# Minibinder design against a Methanomicrobium KARI N-terminal Rossmann domain-containing protein

Target sequence: MINRDVLSDYFAQNCGGRIAGVIGYGAEGAVCAECLRGAGINAVVGVRPGPSWERASTAGFEVYFISDAVAMSDIVLITHPPAIFEAIFPRFVRPFLRAGQELWFLDSNCLLLLHPDCPRRDEFALPEGVKIRIVGTDDFC

Starting binder sequence: MSAEEKLREKIKEKLIEIVKELGQPSMVEEVRKAFAEIPNVNKAINKVLRKLRYEKGISVDKLEDIEEIIDDLFEQ

Modelled complex:
Amino acid sequence: MINRDVLSDYFAQNCGGRIAGVIGYGAEGAVCAECLRGAGINAVVGVRPGPSWERASTAGFEVYFISDAVAMSDIVLITHPPAIFEAIFPRFVRPFLRAGQELWFLDSNCLLLLHPDCPRRDEFALPEGVKIRIVGTDDFC
Amino acid sequence: MSAEEKLREKIKEKLIEIVKELGQPSMVEEVRKAFAEIPNVNKAINKVLRKLRYEKGISVDKLEDIEEIIDDLFEQ
Repeated sequence: MINRDVLSDYFAQNCGGRIAGVIGYGAEGAVCAECLRGAGINAVVGVRPGPSWERASTAGFEVYFISDAVAMSDIVLITHPPAIFEAIFPRFVRPFLRAGQELWFLDSNCLLLLHPDCPRRDEFALPEGVKIRIVGTDDFC
Repeated sequence: MSAEEKLREKIKEKLIEIVKELGQPSMVEEVRKAFAEIPNVNKAINKVLRKLRYEKGISVDKLEDIEEIIDDLFEQ
């Protein structure tokens, strides 16, 4: 896990002037949302209804359905591990992506599902114009 | 009818049952309209859930229950 100060600096350098949608609000998602807010980035939280919604709201974030957070954001930050990403992406993320957005991953193992050789590649194919980044790196994938 | 069309129809009919049980009979027409006008089933579901949340004030706890029911239909 990247140090919080390092993560906040990373977000400040790479996210300025844009809306970041933090998808997921577990331990990793909460750290990301807090670091984005600490860096002065406009961050919203996208989660399914449930305990995570209440925790994020209590922490002072604007909370939306995942699909709404995806649609409204310039940067869609996936904080889930691969198994959860696999479950939510086709239903709640992929249909709401648009050209010009950036899709960022906290866990680089999620990218295995996007590989052309993946059996489910059609369900995970990105719309044209969506760039992929792994948090902590300097370049797009 | 394809499997996807059957699933879509099951979800629509279940949402109609749910909104009646919630005491929101005016939402029956909203469900029908969303499913008639929006080709993507997940976008149609999202529109209904948004109206329940933001226009009808349905609680997050109840929306969680609704999403679990919908998840079960996708897994059948």

All structures and effects on binding described here were computational predictions, not measurements.

## Contacts along binder helices 3 and 4

The first candidate carried Lys43Val/Phe74Tyr. On binder helix 3, Lys43 had hydrogen-bonded to the backbone of target Pro95 and rested against Pro95 and Phe96. On helix 4, Phe74 had lain against target Arg91. With the pair in place, predicted binding fell sharply from that of the starting design. The binder could not be placed reliably on the target, and this candidate alone could not show which substitution was responsible.

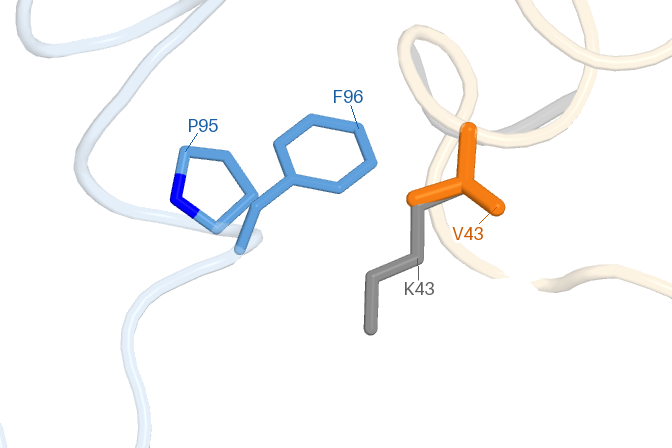
Lys43Val beside target Pro95 and Phe96, with the old side chain in gray, the new one in orange and target residues in blue. Dashes in these pictures mark polar contacts in a single prediction; the text goes by what most predictions agree on, which may be fewer bonds.

The next candidate made Lys43Val alone, replacing the same lysine beside target Pro95 and Phe96. After this substitution, the binder showed a large loss in predicted affinity relative to the starting design. No dependable binding mode emerged. Valine is short and has no side-chain donor, so it probably could not replace lysine's bond to the target backbone.

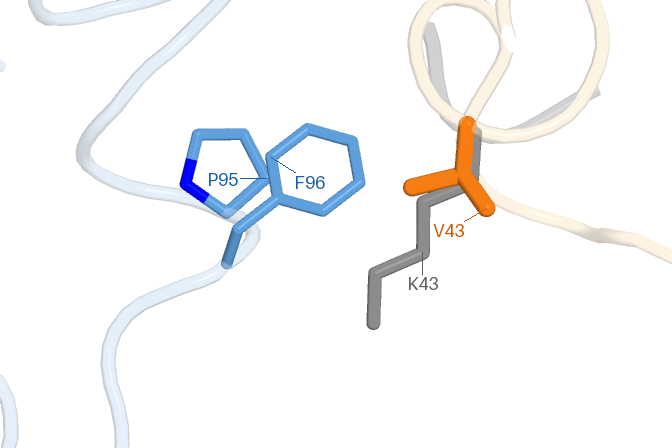
Lys43Val near target Pro95 and Phe96.

Tyr54Arg/Val60Ala changed a binder tyrosine that had only grazed target Trp53, Val63, Tyr64 and Phe65, and a valine that had nestled against target Pro49 and Trp53. In the prediction, the pair rendered the binder far less sticky than the starting design. Its position on the target was uncertain. Shrinking a nonpolar contact, adding a charge near aromatic rings, or both could have been the cause.

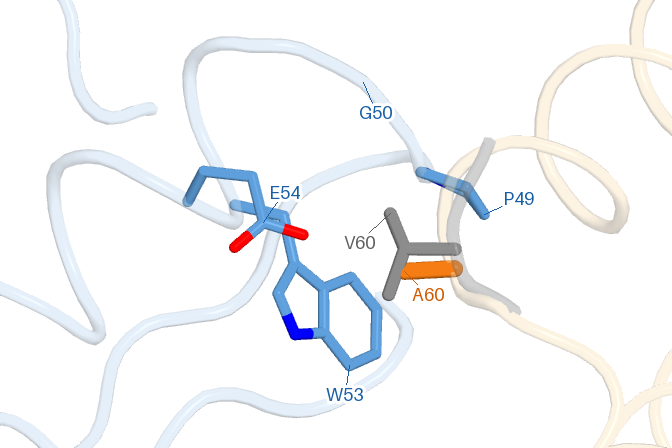
Val60Ala with target Pro49, Gly50, Trp53 and Glu54.

Asn46Gln lengthened a binder side chain that had hydrogen-bonded to target Ser67 and Asp68. With glutamine in place, predicted binding rose, and this candidate became the best design so far. Gln46 kept the bond to Ser67, gave up the one to Asp68, and packed against target Ser67 and Phe96. The extra methylene probably let it cover more surface while still offering an amide to the serine.

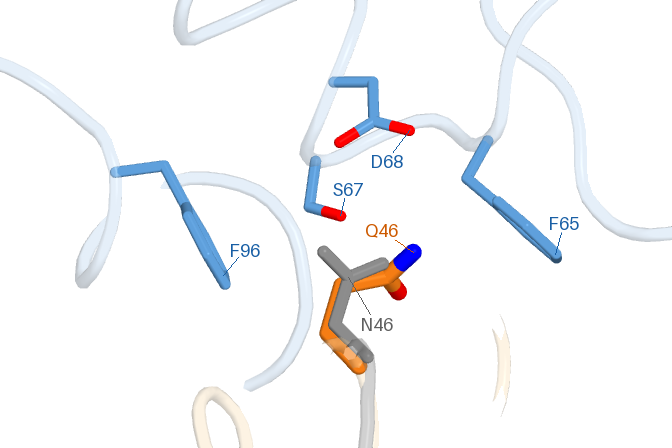
Asn46Gln among target Phe65, Ser67, Asp68 and Phe96.

## Helix 4 and the target's arginines

Val60Glu/Glu67Ile was made on the Gln46 design. Binder Val60 had touched target Pro49 and Trp53, while Glu67 had formed a salt bridge with target Arg48 and leaned on Pro49. After these substitutions, computed affinity was far below that of the best design so far. There was no trustworthy complex to inspect. The pair put a charge at a nonpolar contact and removed one from a salt bridge, and either mismatch might have been costly.

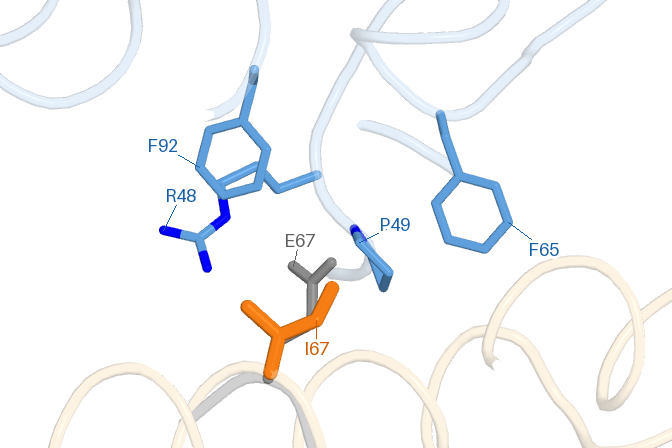
Glu67Ile with target Arg48, Pro49, Phe65 and Phe92.

Phe74Tyr, this time alone, added a hydroxyl to the binder ring that had rested on target Arg91. It rendered the modelled binder much less sticky than the Gln46 design. The prediction did not settle on a bound arrangement, and the earlier contacts did not explain so large an effect from so small a change.

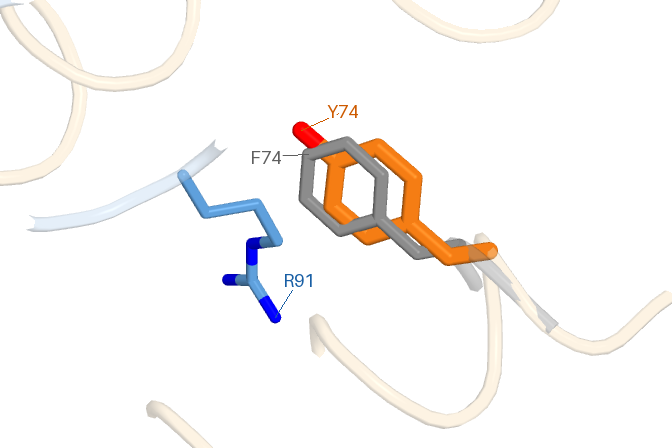
Phe74Tyr next to target Arg91.

## Around target Phe65, Asp68 and the Pro49 loop

Arg50Lys replaced a binder arginine that had packed against target Phe65 and Asp68 and formed a salt bridge with the aspartate. With lysine in place, predicted binding dropped steeply against the best design so far. New contacts could not be assigned. Because the positive charge was retained, the loss suggested that arginine's reach or its flat guanidinium group mattered, perhaps for meeting a ring and a carboxylate at once.

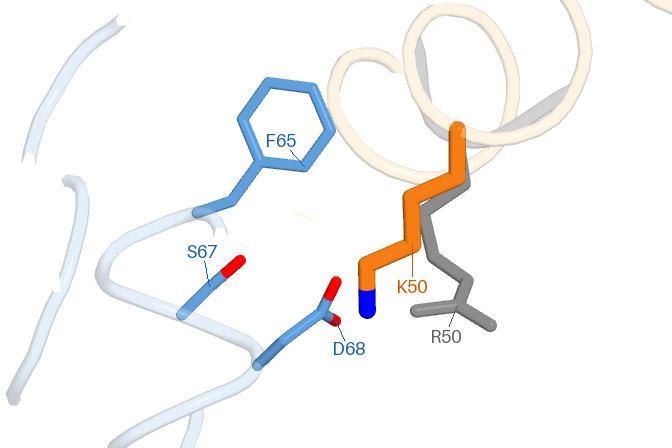
Arg50Lys with target Phe65, Ser67 and Asp68.

Gln46Arg/Arg53Asn altered two positions on helix 3. Binder Gln46 had bonded to target Ser67 and touched Phe96, and Arg53 had lain against target Phe65. After the double substitution, the binder showed a large computed loss in affinity relative to the best design so far. Its placement was unreliable. Arginine may have been too bulky at position 46, or asparagine too short at position 53.

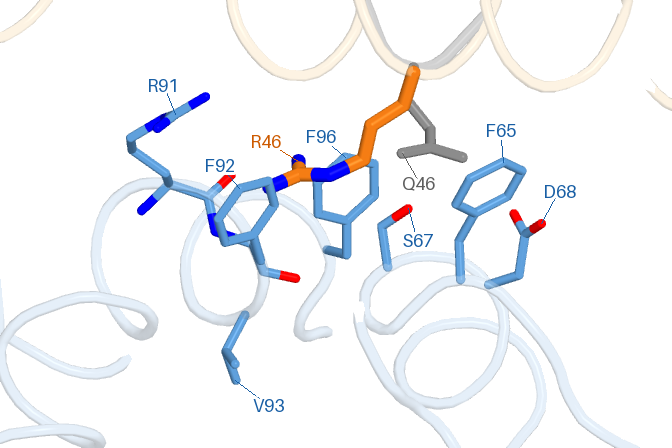
Gln46Arg amid target Phe65, Ser67, Asp68, Arg91, Phe92 and Phe96.

Glu64Ala/Glu67Arg removed two acidic side chains from helix 4. Binder Glu64 had sat against target Pro49 and Gly50, and Glu67 had paired with target Arg48 while touching Pro49. The substitutions were predicted to make the binder far less sticky than the best design so far. No convincing complex resulted. Repulsion between the new arginine and target Arg48 was a plausible cause, though lost packing at position 64 could have contributed.

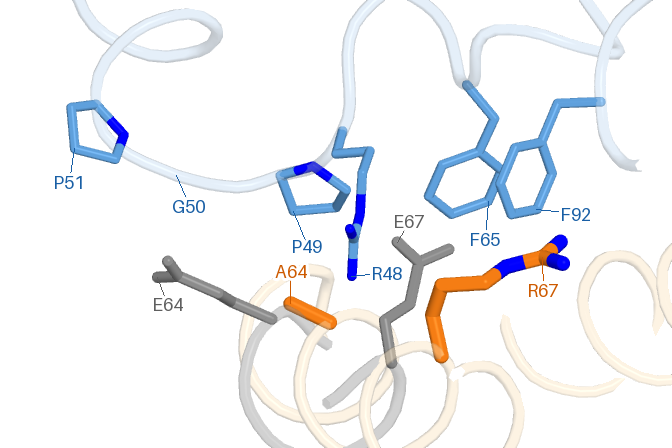
Glu64Ala/Glu67Arg with target Arg48, Pro49, Gly50, Pro51, Phe65 and Phe92.

Arg53Ile put a branched hydrocarbon where the binder's arginine had contacted target Phe65. With isoleucine in place, modelled binding fell far below that of the best design so far, and the binding mode was left unresolved. A nonpolar residue can suit a phenyl ring, but this position may have needed the length of arginine to reach it.

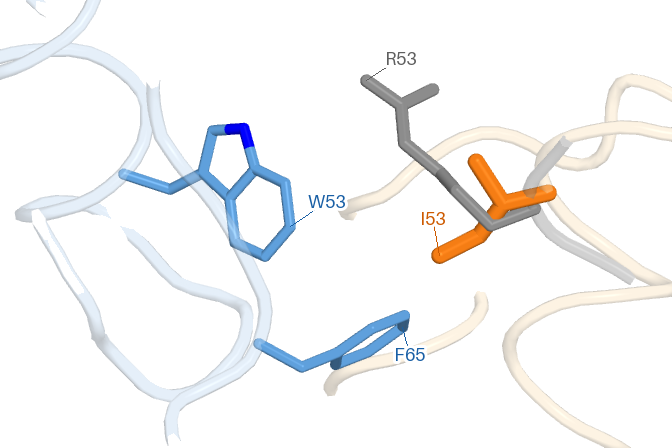
Binder Arg53Ile near target Trp53 and Phe65.

Val60Ala/Glu67Tyr changed the binder valine that had met target Pro49 and Trp53, along with the glutamate that had bridged to target Arg48. After these substitutions, expected affinity was much lower than for the best design so far. The binder had no well-defined position. Alanine offers less packing surface and tyrosine cannot supply the negative charge, so both contacts with the target loop may have suffered.

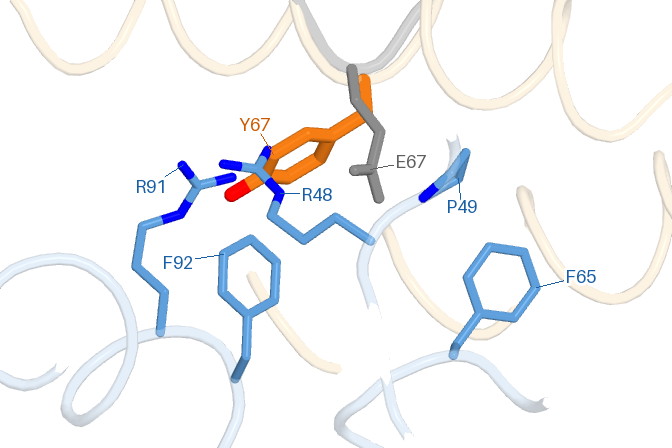
Glu67Tyr with target Arg48, Pro49, Phe65, Arg91 and Phe92.

Leu49Met/Val60Ile exchanged two nonpolar binder residues: Leu49 had touched target Phe65, and Val60 had touched target Pro49 and Trp53. The pair rendered the binder far stickier in the prediction, and both substitutions joined Gln46 in the best design so far. Met49 still lay against Phe65, and Ile60 against Pro49 and Trp53. With the partners unchanged, the gain probably came from a closer fit, through methionine's flexibility, isoleucine's extra carbon or both. Neither was tested alone.

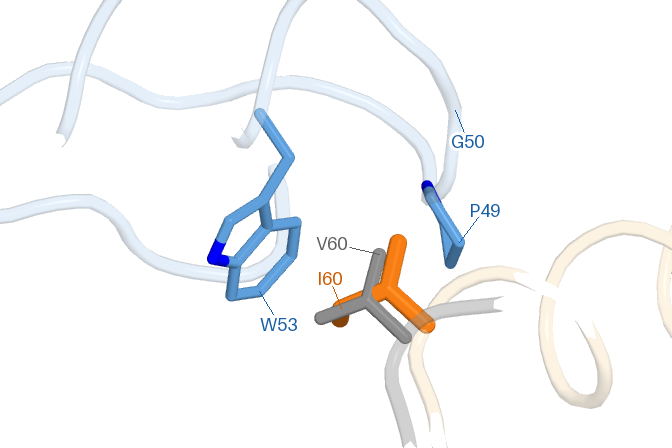
Val60Ile beside target Pro49, Gly50 and Trp53.

Tyr54Arg was then made alone on this design, in which binder Tyr54 rested against target Phe65. With arginine in place, predicted binding fell heavily, and no reliable interface was found. The tyrosine ring probably suited its aromatic neighbour better than a charged group did. This also suggested that Tyr54Arg could have accounted for the earlier loss with Tyr54Arg/Val60Ala.

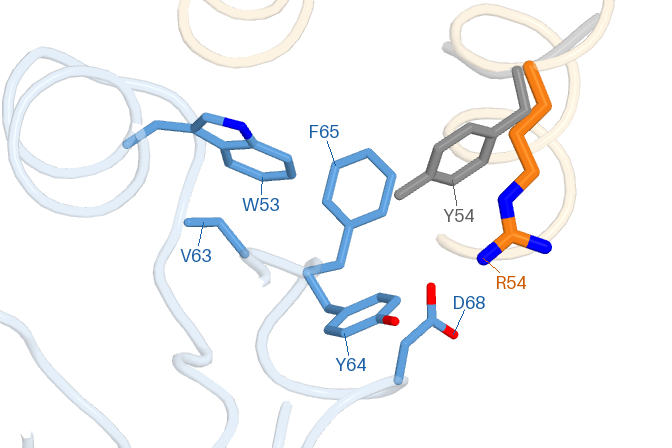
Tyr54Arg with target Trp53, Val63, Tyr64, Phe65 and Asp68.

Arg53Met/Glu67Leu made two charged binder positions nonpolar. Arg53 had contacted target Phe65, and Glu67 had met target Arg48 and Pro49. After the exchange, the binder showed a large drop in predicted affinity from the best design so far. Its contacts could not be read with confidence. Losing the salt bridge to Arg48 was a likely contributor, although methionine may also have been a poor stand-in for arginine.

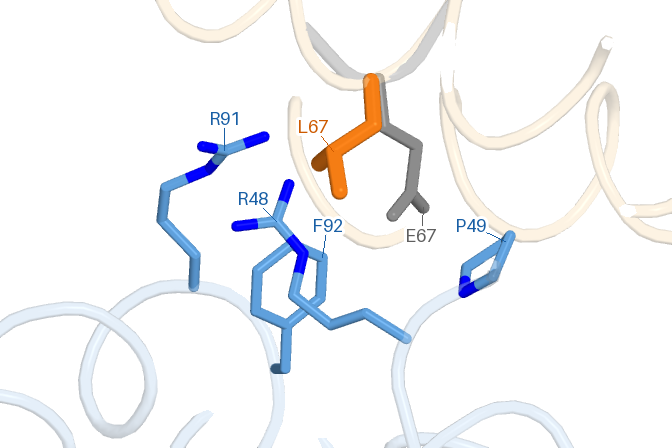
Glu67Leu with target Arg48, Pro49, Arg91 and Phe92.

## Target Arg91, Pro95 and the Pro49 loop

Asn42Asp/Glu67Ile replaced the binder asparagine lying against target Arg91 and the glutamate paired with target Arg48. The substitutions left the modelled binder much less sticky than the best design so far, without a credible bound structure. An aspartate might in principle attract Arg91, but any such benefit apparently did not offset the change at position 67, and the aspartate could itself have been harmful.

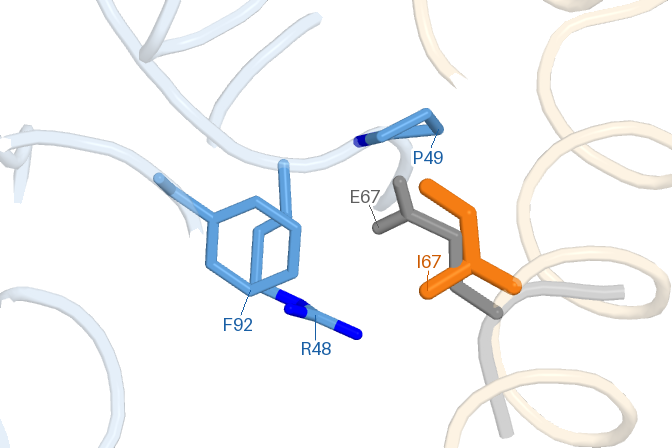
Glu67Ile near target Arg48, Pro49 and Phe92.

Asn40Val/Ile60Met changed a binder loop residue that had just brushed target Pro95, and the isoleucine seated on target Pro49 and Trp53. With both in place, computed binding fell far short of the best design so far. The geometry of the complex was uncertain. Position 60 may have preferred a compact, branched side chain to a long, flexible one, but an effect of valine on the binder's loop could not be excluded.

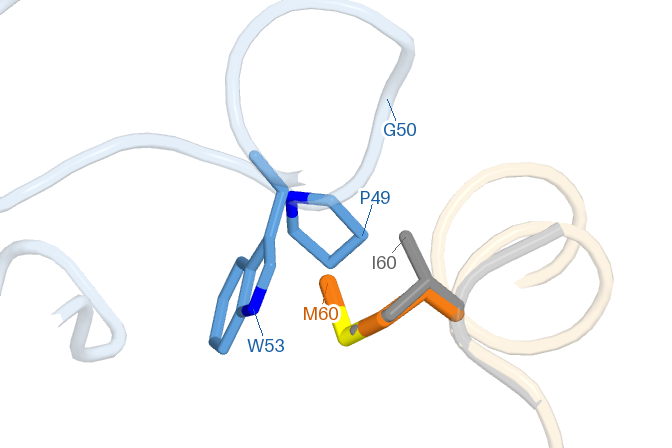
Ile60Met with target Pro49, Gly50 and Trp53.

Glu64Asp shortened the binder side chain that had sat against target Pro49 and Gly50. After this substitution, predicted affinity was about level with the best design so far, and Glu64 was retained. Asp64 touched the same target residues, suggesting that this contact did not need glutamate's full length.

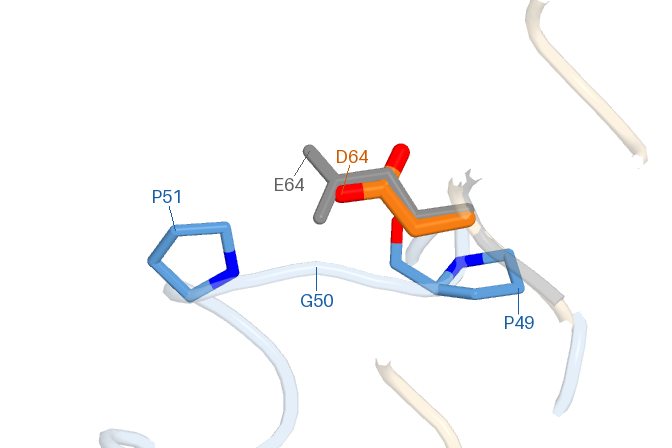
Glu64Asp beside target Pro49, Gly50 and Pro51.

Glu68Lys/Phe74Tyr reversed the charge of binder Glu68, which had made no lasting contact with the target, and altered the ring lying on target Arg91. The pair rendered the binder stickier in the prediction than the best design so far, and both substitutions were kept. Tyr74 still packed against Arg91, while Lys68 found no steady partner on the target, so the contacts did not explain the gain. Phe74Tyr alone had been strongly unfavorable before Met49 and Ile60 were present. Its effect may have depended on those residues or on Lys68, and neither new substitution could be credited separately.

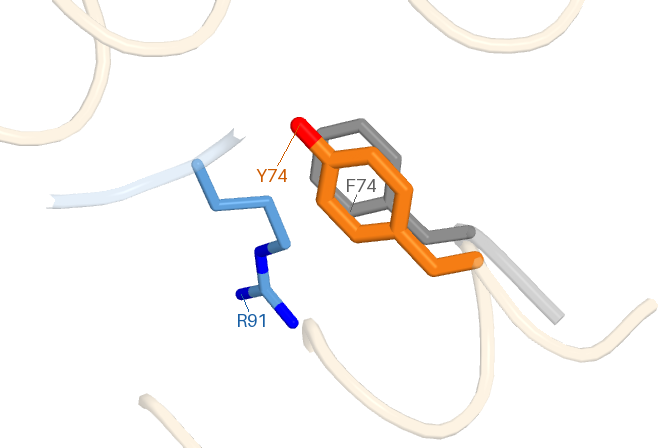
Phe74Tyr alongside target Arg91.

## The whole interface

The best design overall carried Asn46Gln/Leu49Met/Val60Ile/Glu68Lys/Phe74Tyr. It was predicted to bind far better than the starting design, and its interface was modelled with confidence.

Final binder sequence: MSAEEKLREKIKEKLIEIVKELGQPSMVEEVRKAFAEIPNVNKAIQKVMRKLRYEKGISIDKLEDIEKIIDDLYEQ

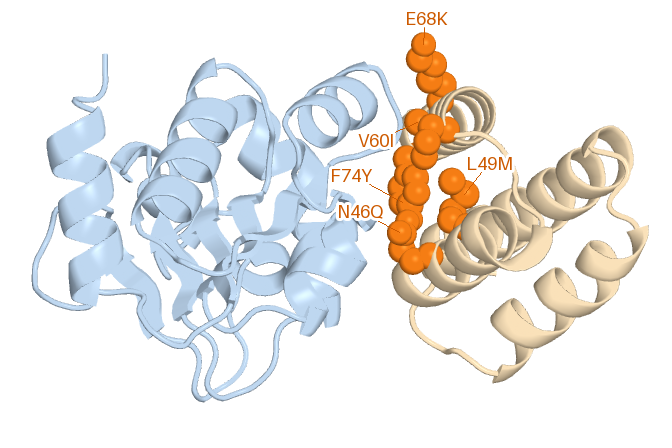
The final complex, with the target in pale blue, the binder in pale orange and the side chains that differ from the start as orange spheres.

On binder helix 3, the predictions favored long side chains with specific polar ends: Lys43 for the backbone of target Pro95, Gln46 for target Ser67 and the nearby Phe92 and Phe96, and Arg50 for target Asp68. Target Phe65 was best served by binder Met49, Arg50, Arg53 and Tyr54, with Leu63 joining from helix 4.

On helix 4, they favored a branched nonpolar residue at position 60 against target Pro49 and Trp53, with isoleucine alongside Met49 doing best. Position 64 accepted either acidic residue. Binder Glu67 and Asp71 supplied salt bridges to target Arg48, and Asp71 also paired with target Arg91, which was flanked by binder Asn42 and an aromatic ring at position 74. The preferred ring depended on the rest of the binder.

The clearest substitutions to avoid were Lys43Val, Arg50Lys, Arg53Ile and Tyr54Arg, each of which sharply lowered predicted binding alone. Every candidate that removed Glu67, or put alanine, glutamate or methionine at position 60, also fared badly, though always with a second substitution present. Overall, the predictions favored keeping the salt bridges intact and making modest changes in size and shape at existing contacts.